# Redesigning a Minibinder Against the Enterococcus Mobilization Protein

The target is a mobilization protein from Enterococcus.

Target sequence: MTRIVKPFDELRIRRFPYDKKVRLMKKAGDKSLNQYLYEHLIKLADTEEVVDVQYRMVQIQKETNEIMEANTKVLMEVKELLRYINGGD

Starting binder sequence: SEEEEERRRRILERIERILRALERQIARLARQNALNNAAGPRLRRLGPYISPGLQRRLEAAMEAVARKLRDNAEELRRVIAVLERLLA

Predicted complex (target, then binder):
């Protein structure tokens, strides 16, 4: 049977300054430090998704503009063809 | 006459080339529309993490792109219909 990788994993932070750890423990209050950090780290990861969404939207806008430029060229060809069919310039 | 037949043949060839180009552009528009529509659910999930002002601007940008894609596809389809009548 092939081992299945778990959907969850552990994060390990080594050499964290003790005074900052104590400060975070105080901010966690009734929550464990692990739970407090979990919630904040999830929010941080989701913030990186905001940047990715913005990047993808910019790429879509750029490609859309390129398509519209190409469409203009094709429509000019249609206009010229219709002129030729009708005996115009 | 033979000249008239050659002129007609050239016109038909050009119409077919233009139709293929228009079909390619419609496919490109459909791909961008699919990508733009996929961004909506992602943006909604991010709402709690971004300012309301930023969220509104991103949603407006998505809708503006959707309108551009829809309007262009409709225009190209109308042109295709005109050209297909010339082939009939």

Every structure and every binding effect described here was computed rather than measured, so whether any of these designs really binds is unknown.

1. The first step tests L58Y, in helix 2 of the binder. The L58Y variant showed reduced predicted binding to the target, so the starting design remains the parent sequence. In that parent, binder Leu58 rests against target Gln54 and Met57. With tyrosine, the modelled complex is too uncertain for its contacts to be read. A likely reason is size: tyrosine is bulkier than leucine and carries a polar hydroxyl, which may suit this mostly greasy contact poorly.

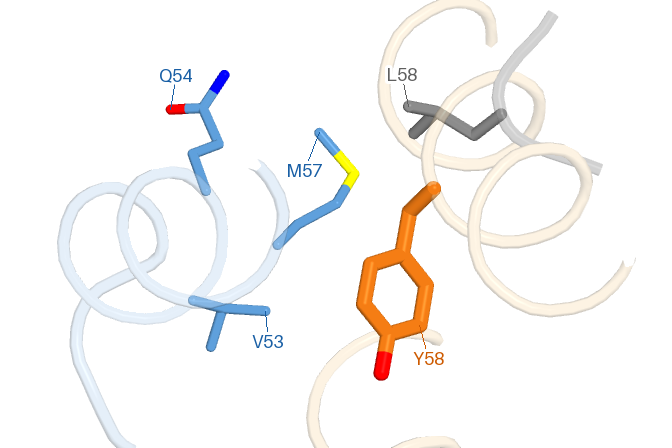
Close-up of L58Y, with the old side chain in gray, the new one in orange and target residues Val53, Gln54 and Met57 in blue. Here and below, any dashes link polar atoms that lie close in one sampled model; the text follows the consensus of the predictions, so the two can differ.

2. The next mutation is R28H, in the middle of helix 1. If the binder is given R28H, it will likely bind the target much worse, and the parent sequence stays as it was. Binder Arg28 forms a salt bridge with target Glu63 and lies along target Ile67. The histidine variant gives no dependable pose, so its own contacts are unknown. Histidine is shorter than arginine and mostly uncharged at neutral pH, so it probably makes a poorer partner for an acidic residue.

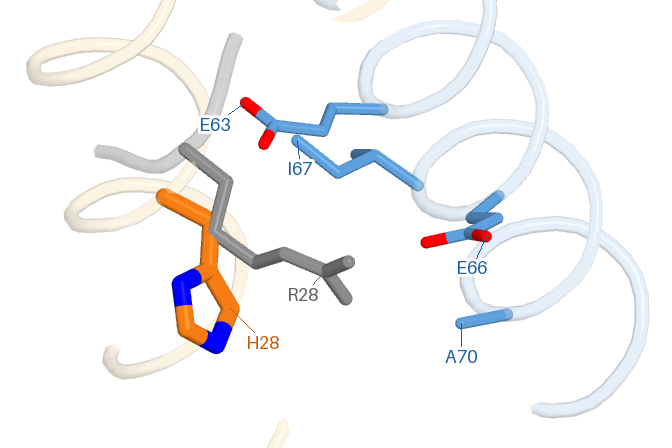
Close-up of R28H, with target residues Glu63, Glu66, Ile67 and Ala70.

3. This step makes I15L, also in helix 1. The I15L variant is a keeper; it is predicted to bind the target better, and it becomes the new parent sequence. Both the old isoleucine and the new leucine sit against target Leu81, so the direct contact hardly explains the gain. Elsewhere, binder Arg7 picks up a hydrogen bond to the backbone of target Ile85, Arg10 one to target Tyr84, and Gln25 one to target Asn71, while Gln32 loses its contact with target Glu63. Leucine and isoleucine are equally greasy and differ only in shape, so a slightly better fit is a plausible but unproven reason.

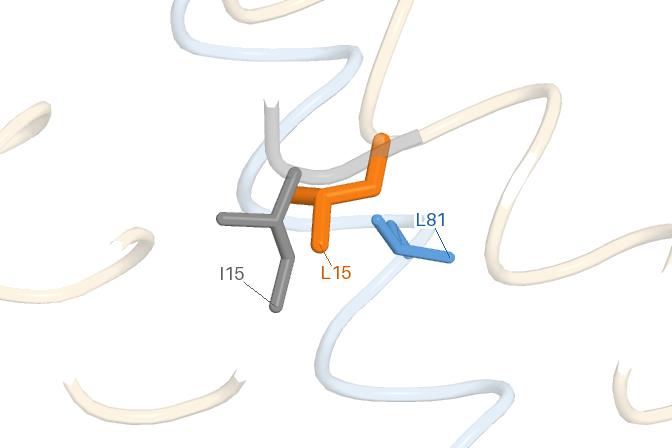
Close-up of I15L, with target residue Leu81.

4. Here the mutation is R45S, near the end of helix 1. Given R45S, the variant is expected to about equal the parent sequence in binding the target, and it is not carried forward. Binder Arg45 forms a salt bridge with target Glu49; serine, short and uncharged, makes no lasting contact with the target. The predicted cost of losing that charge pair is therefore small, perhaps because it sits at a solvent-exposed edge, though the contacts alone do not settle this.

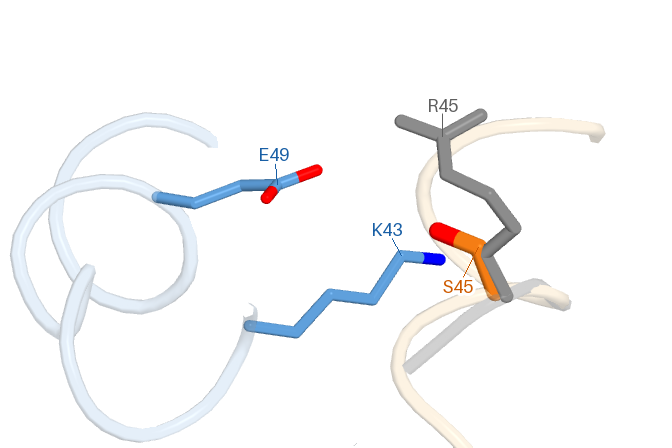
Close-up of R45S, with the old binder laid onto the new pose and target residues Lys43 and Glu49.

5. The step at position 35 of helix 1 is L35K, which swaps a greasy side chain for a charged one. If L35K were made, binding of this binder to the target would probably be improved, and the mutation joins the parent sequence. Binder Leu35 touches target Ile60. Lysine keeps that contact and adds a salt bridge with target Glu63. Elsewhere, binder Val65 gains contact with target Ile60, while binder Leu58 loses target Met57. The likeliest reason is charge: lysine has a long carbon chain to lie along isoleucine and a positive end to pair with glutamate.

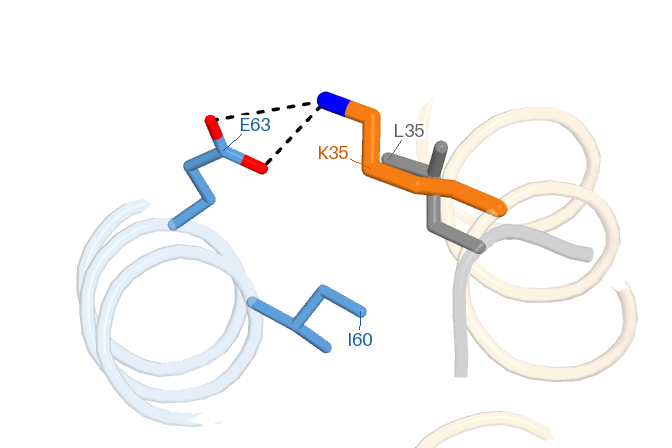
Close-up of L35K, with target residues Ile60 and Glu63.

6. Next comes Q25R, in helix 1. Given Q25R, the model would expect binding that is diminished, and the parent sequence is unchanged. Binder Gln25 touches target Asn71 and hydrogen-bonds to it. Arginine gives up both and leans on target Ile67 instead. The whole pose also shifts: binder Arg7 and Ile11 lose target Tyr84, while binder Arg8, Leu12 and Leu15 gain contacts with target Ile85, Leu81 and Val78 respectively. One inference is that arginine brings a charge with no acidic partner seen in the model, in place of a neutral side chain well matched to asparagine.

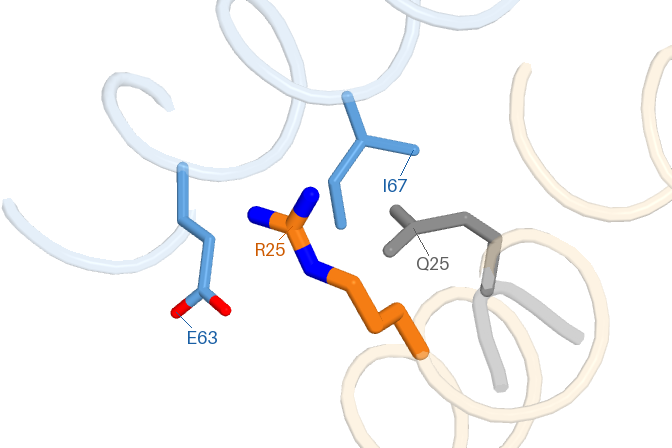
Close-up of Q25R, with the old binder laid onto the new pose and target residues Glu63 and Ile67.

7. The mutation L76Q falls in helix 2. The L76Q variant showed strongly reduced predicted binding to the target, and it is dropped. Binder Leu76 sits snugly against target Leu75; glutamine makes only glancing contact with target Asn71 and Leu75. Binder Asn72 gains contact and a hydrogen bond with target Asn71, but binder Asn36 loses target Ile60. Putting a polar side chain against a greasy leucine probably costs more than the new hydrogen bond returns.

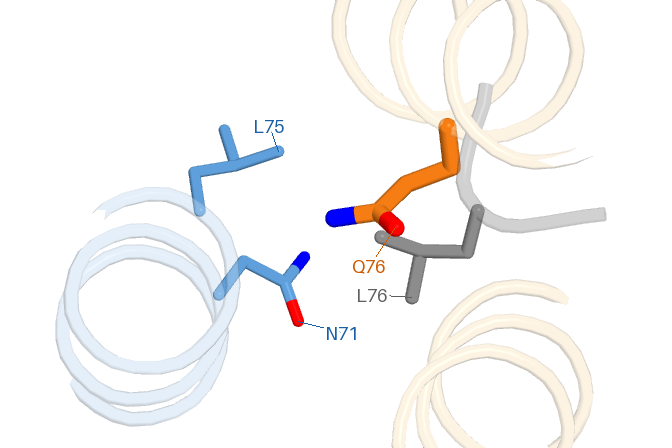
Close-up of L76Q, with target residues Asn71 and Leu75.

8. This step makes A39V, toward the end of helix 1. If the binder is given A39V, it will likely bind the target better, and the variant becomes the parent sequence. Binder Ala39 only grazes target Met57, whereas valine makes firm contact with it. Binder Leu58 also meets Met57 again. There are costs: binder Lys35 loses target Ile60 and comes near the like-charged target Arg56, and binder Arg42 loses its salt bridge with target Asp52, though it no longer crowds Arg56. The gain probably comes from valine's extra greasy surface against methionine.

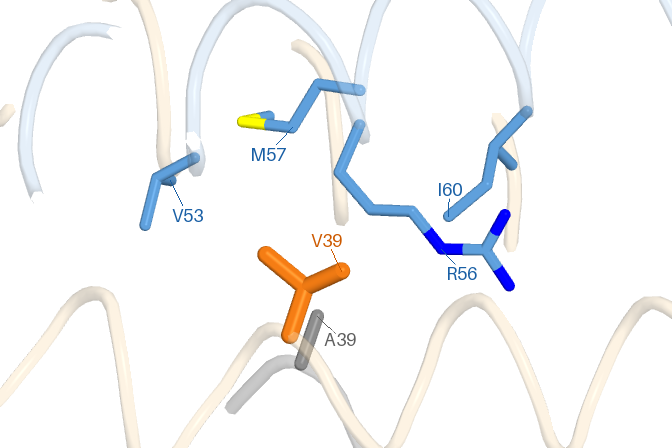
Close-up of A39V, with target residues Val53, Arg56, Met57 and Ile60.

9. At position 46 of helix 1, the mutation is L46I. The L46I variant brings no clear gain and no clear loss in predicted binding, so the parent sequence keeps its leucine. Both side chains touch target Glu49, Val50 and Val53. Binder Gln25 gains a hydrogen bond to target Asn71, without a visible benefit. Since leucine and isoleucine match in size and greasiness, this contact can probably be met by either.

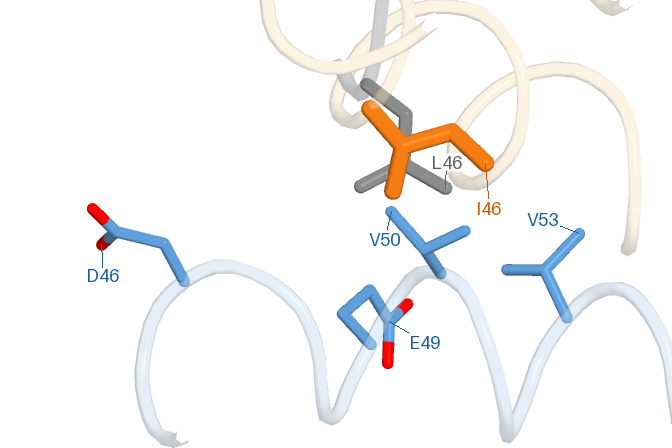
Close-up of L46I, with target residues Asp46, Glu49, Val50 and Val53.

10. The step at the end of helix 1 is Y49L. Given Y49L, the variant is expected to roughly equal the parent sequence in binding the target, and it is not adopted. Binder Tyr49 lies against target Asp46; leucine keeps that contact and adds target Ile42. Farther away, binder Lys68 trades its contact with target Met68 for a hydrogen bond to target Asn65, and binder Arg7 loses its hydrogen bond to the backbone of target Ile85. Neither the aromatic ring nor the hydroxyl seems essential here.

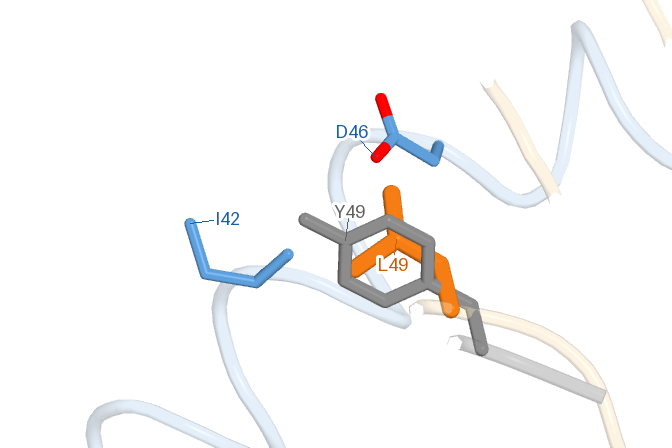
Close-up of Y49L, with target residues Ile42 and Asp46.

11. The mutation I18L lies in helix 1, one turn after position 15. If I18L were made, binding of this binder to the target would probably be left about as it is, and the parent sequence stands. Isoleucine and leucine both touch target Glu77, Val78 and Leu81. The swap preserves size and greasiness, which is probably why little changes.

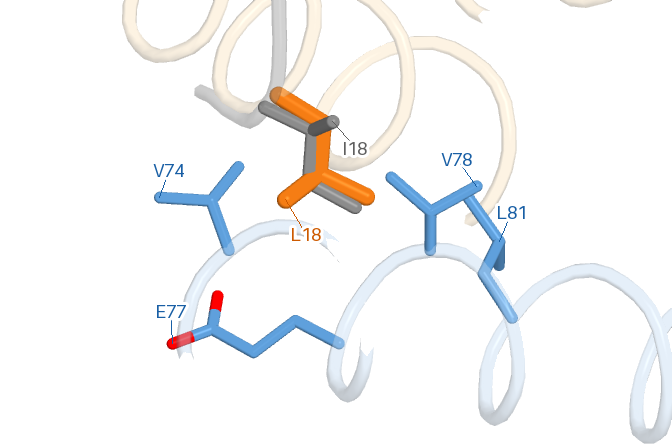
Close-up of I18L, with target residues Val74, Glu77, Val78 and Leu81.

12. In helix 2, this step tests N72E. Given N72E, the model would expect binding that is essentially unaltered, and asparagine stays. Binder Asn72 touches target Met68. Glutamate keeps that contact and adds target Asn71, including a hydrogen bond. Other contacts move too: binder Arg42 gains a salt bridge with target Asp52, binder Met62 gains target Met57 as binder Leu58 loses it, and binder Lys68 gains a hydrogen bond to target Asn65. Why these additions bring no predicted gain is not clear from the contacts.

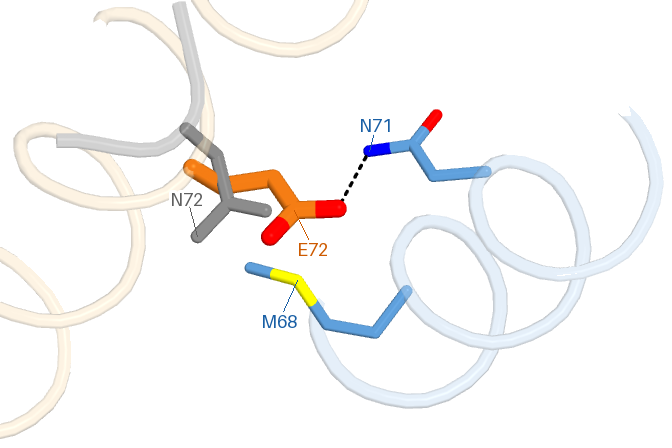
Close-up of N72E, with target residues Met68 and Asn71.

13. Position 28 of helix 1 returns with R28Y. The R28Y variant showed greatly reduced predicted binding to the target, and it is discarded. In the current parent, binder Arg28 rests on target Ile67, and its earlier salt bridge with target Glu63 is no longer seen. With tyrosine, the modelled pose cannot be trusted, so no replacement contacts can be named. Like histidine before it, tyrosine swaps a long, flexible, charged chain for a ring, which this site appears to accommodate badly.

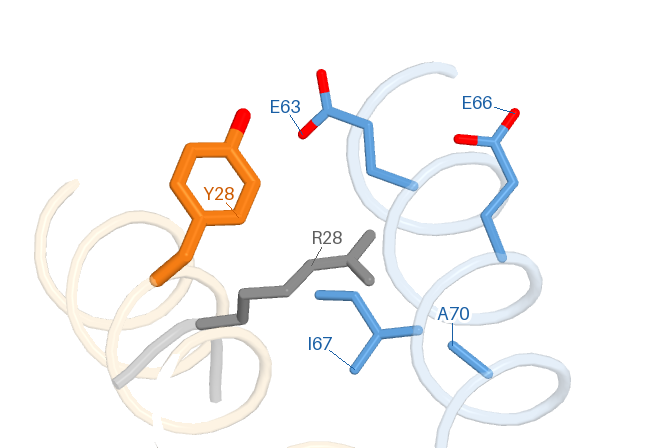
Close-up of R28Y, with the variant laid onto the earlier design's pose and target residues Glu63, Glu66, Ile67 and Ala70.

14. The mutation R7L is near the start of helix 1. If the binder is given R7L, it will likely bind the target about equally well, and the parent sequence does not change. Binder Arg7 lies against target Tyr84 and hydrogen-bonds to the backbone of target Tyr84 and Ile85. Leucine loses the hydrogen bonds but keeps contact with the tyrosine, and binder Arg14 gains a salt bridge with target Glu80. The retained greasy contact and the new charge pair may together offset the loss.

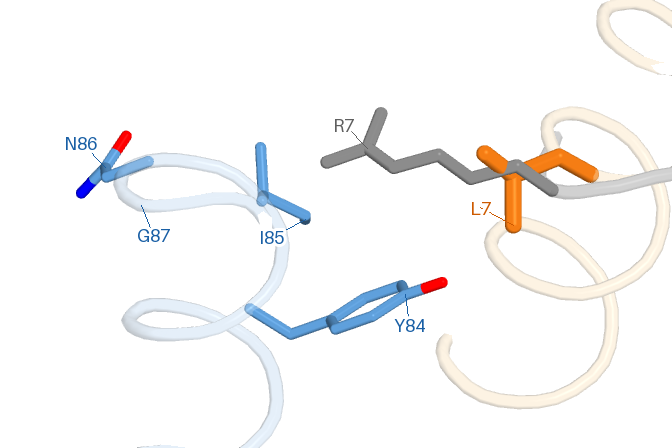
Close-up of R7L, with target residues Tyr84, Ile85, Asn86 and Gly87.

15. One turn along helix 1, the mutation is R10T. The R10T variant is predicted to bring no real gain or loss in binding, and arginine is kept. Binder Arg10 hydrogen-bonds to target Tyr84, while the shorter threonine makes no stable contact with the target. That single hydrogen bond therefore seems to contribute little to the prediction.

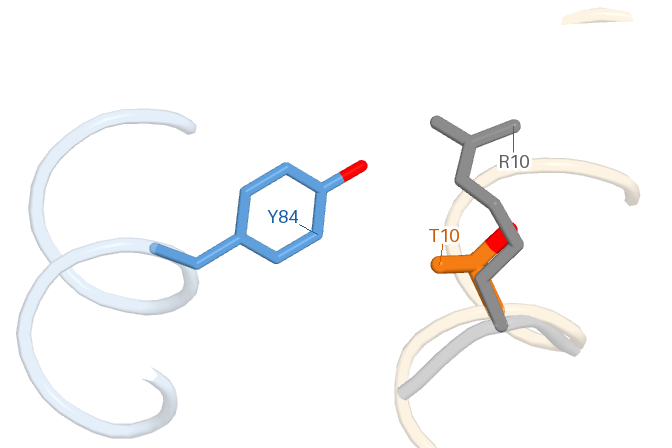
Close-up of R10T, with target residue Tyr84.

16. The neighboring mutation in helix 1 is I11V. Given I11V, the variant is expected to come out about level with the parent sequence in binding the target, and it is not carried forward. Binder Ile11 touches target Tyr84 and Ile85; valine keeps both and also meets target Leu81. Valine is slightly smaller but just as nonpolar, so the greasy character of the contact is preserved.

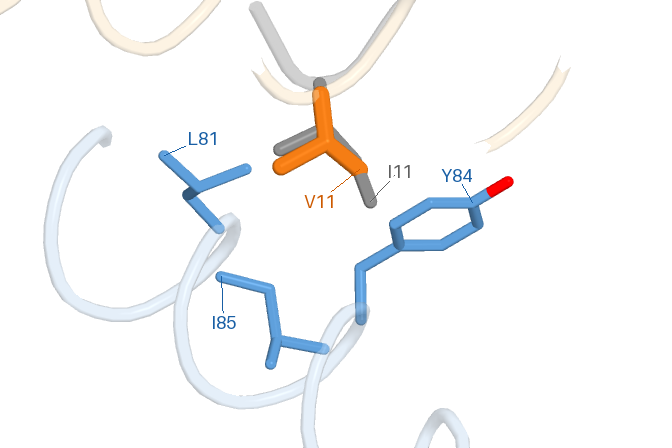
Close-up of I11V, with target residues Leu81, Tyr84 and Ile85.

17. Position 7 of helix 1 is tested again, now with R7Y. If R7Y were made, binding of this binder to the target would probably be nearly untouched, and the parent sequence remains. As with leucine, the hydrogen bonds to the backbone of target Tyr84 and Ile85 disappear while contact with Tyr84 persists. Binder Gln25 also gains a hydrogen bond to target Asn71. Contact with Tyr84, common to all three side chains, may matter more than arginine's hydrogen bonds.

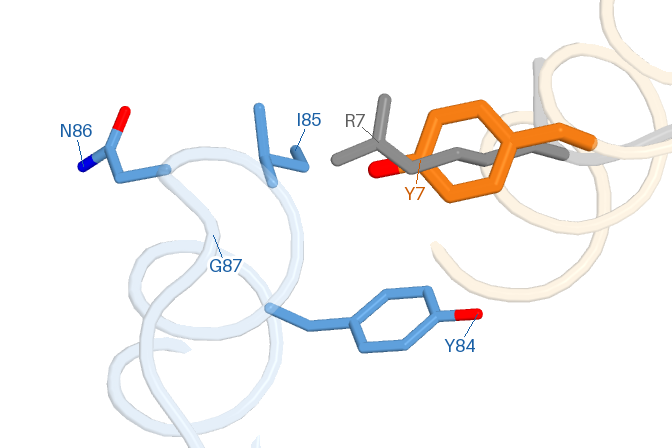
Close-up of R7Y, with target residues Tyr84, Ile85, Asn86 and Gly87.

18. The last step is R28K, again in helix 1. Given R28K, the model would expect binding that is much the same, and the parent sequence keeps arginine. Binder Arg28 rests on target Ile67, while lysine only brushes it. Lysine nevertheless keeps a long, flexible, positively charged side chain, which may be why it is tolerated where histidine and tyrosine are not.

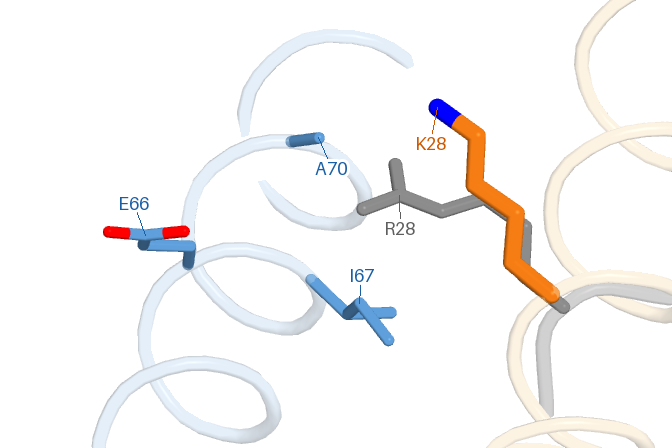
Close-up of R28K, with target residues Glu66, Ile67 and Ala70.

The overall best design carries I15L + L35K + A39V and is predicted to bind far better than the starting design.

Final binder sequence: SEEEEERRRRILERLERILRALERQIARLARQNAKNNAVGPRLRRLGPYISPGLQRRLEAAMEAVARKLRDNAEELRRVIAVLERLLA

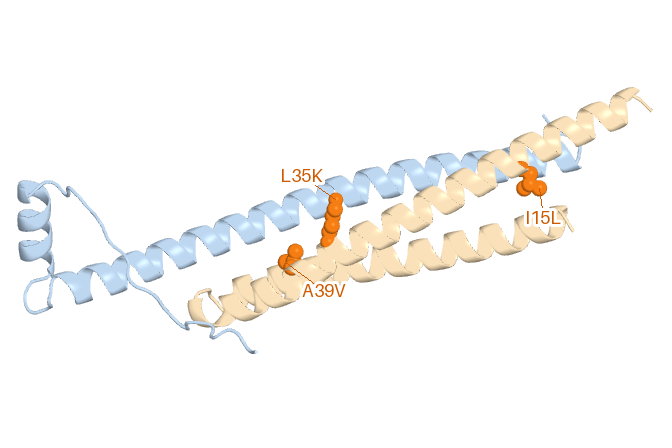
The whole final complex, with the target in pale blue, the binder in pale orange and the side chains that differ from the start as orange spheres.

What this target wants, as far as the predictions show, is a two-helix binder that covers its greasy surface and places positive charge beside its acidic residues. At position 15 they favor leucine over isoleucine against target Leu81, and at position 39 valine over alanine against target Met57. Position 76 needs a greasy side chain against target Leu75; glutamine there is strongly disfavored. Positions 11, 18 and 46 also make greasy contacts, but closely related nonpolar side chains serve about equally well. At position 58, leucine is preferred to tyrosine, the only alternative tried.

Among the polar positions, 35 favors lysine, which can touch target Ile60 and pair with target Glu63, although the Ile60 contact is not kept in the final model. Position 28 favors a long, flexible, positive side chain, either arginine or lysine; histidine and tyrosine are best avoided. Position 25 favors glutamine near target Asn71 over arginine.

Positions 7, 10, 45, 49 and 72 tolerate the changes tried, so they offer room to adjust other properties. They also carry a caution: an added or lost hydrogen bond or salt bridge often leaves predicted binding unchanged, so counting such contacts is a poor guide by itself. The predictions favor securing the greasy contacts first, then adding charge where an acidic partner is within reach.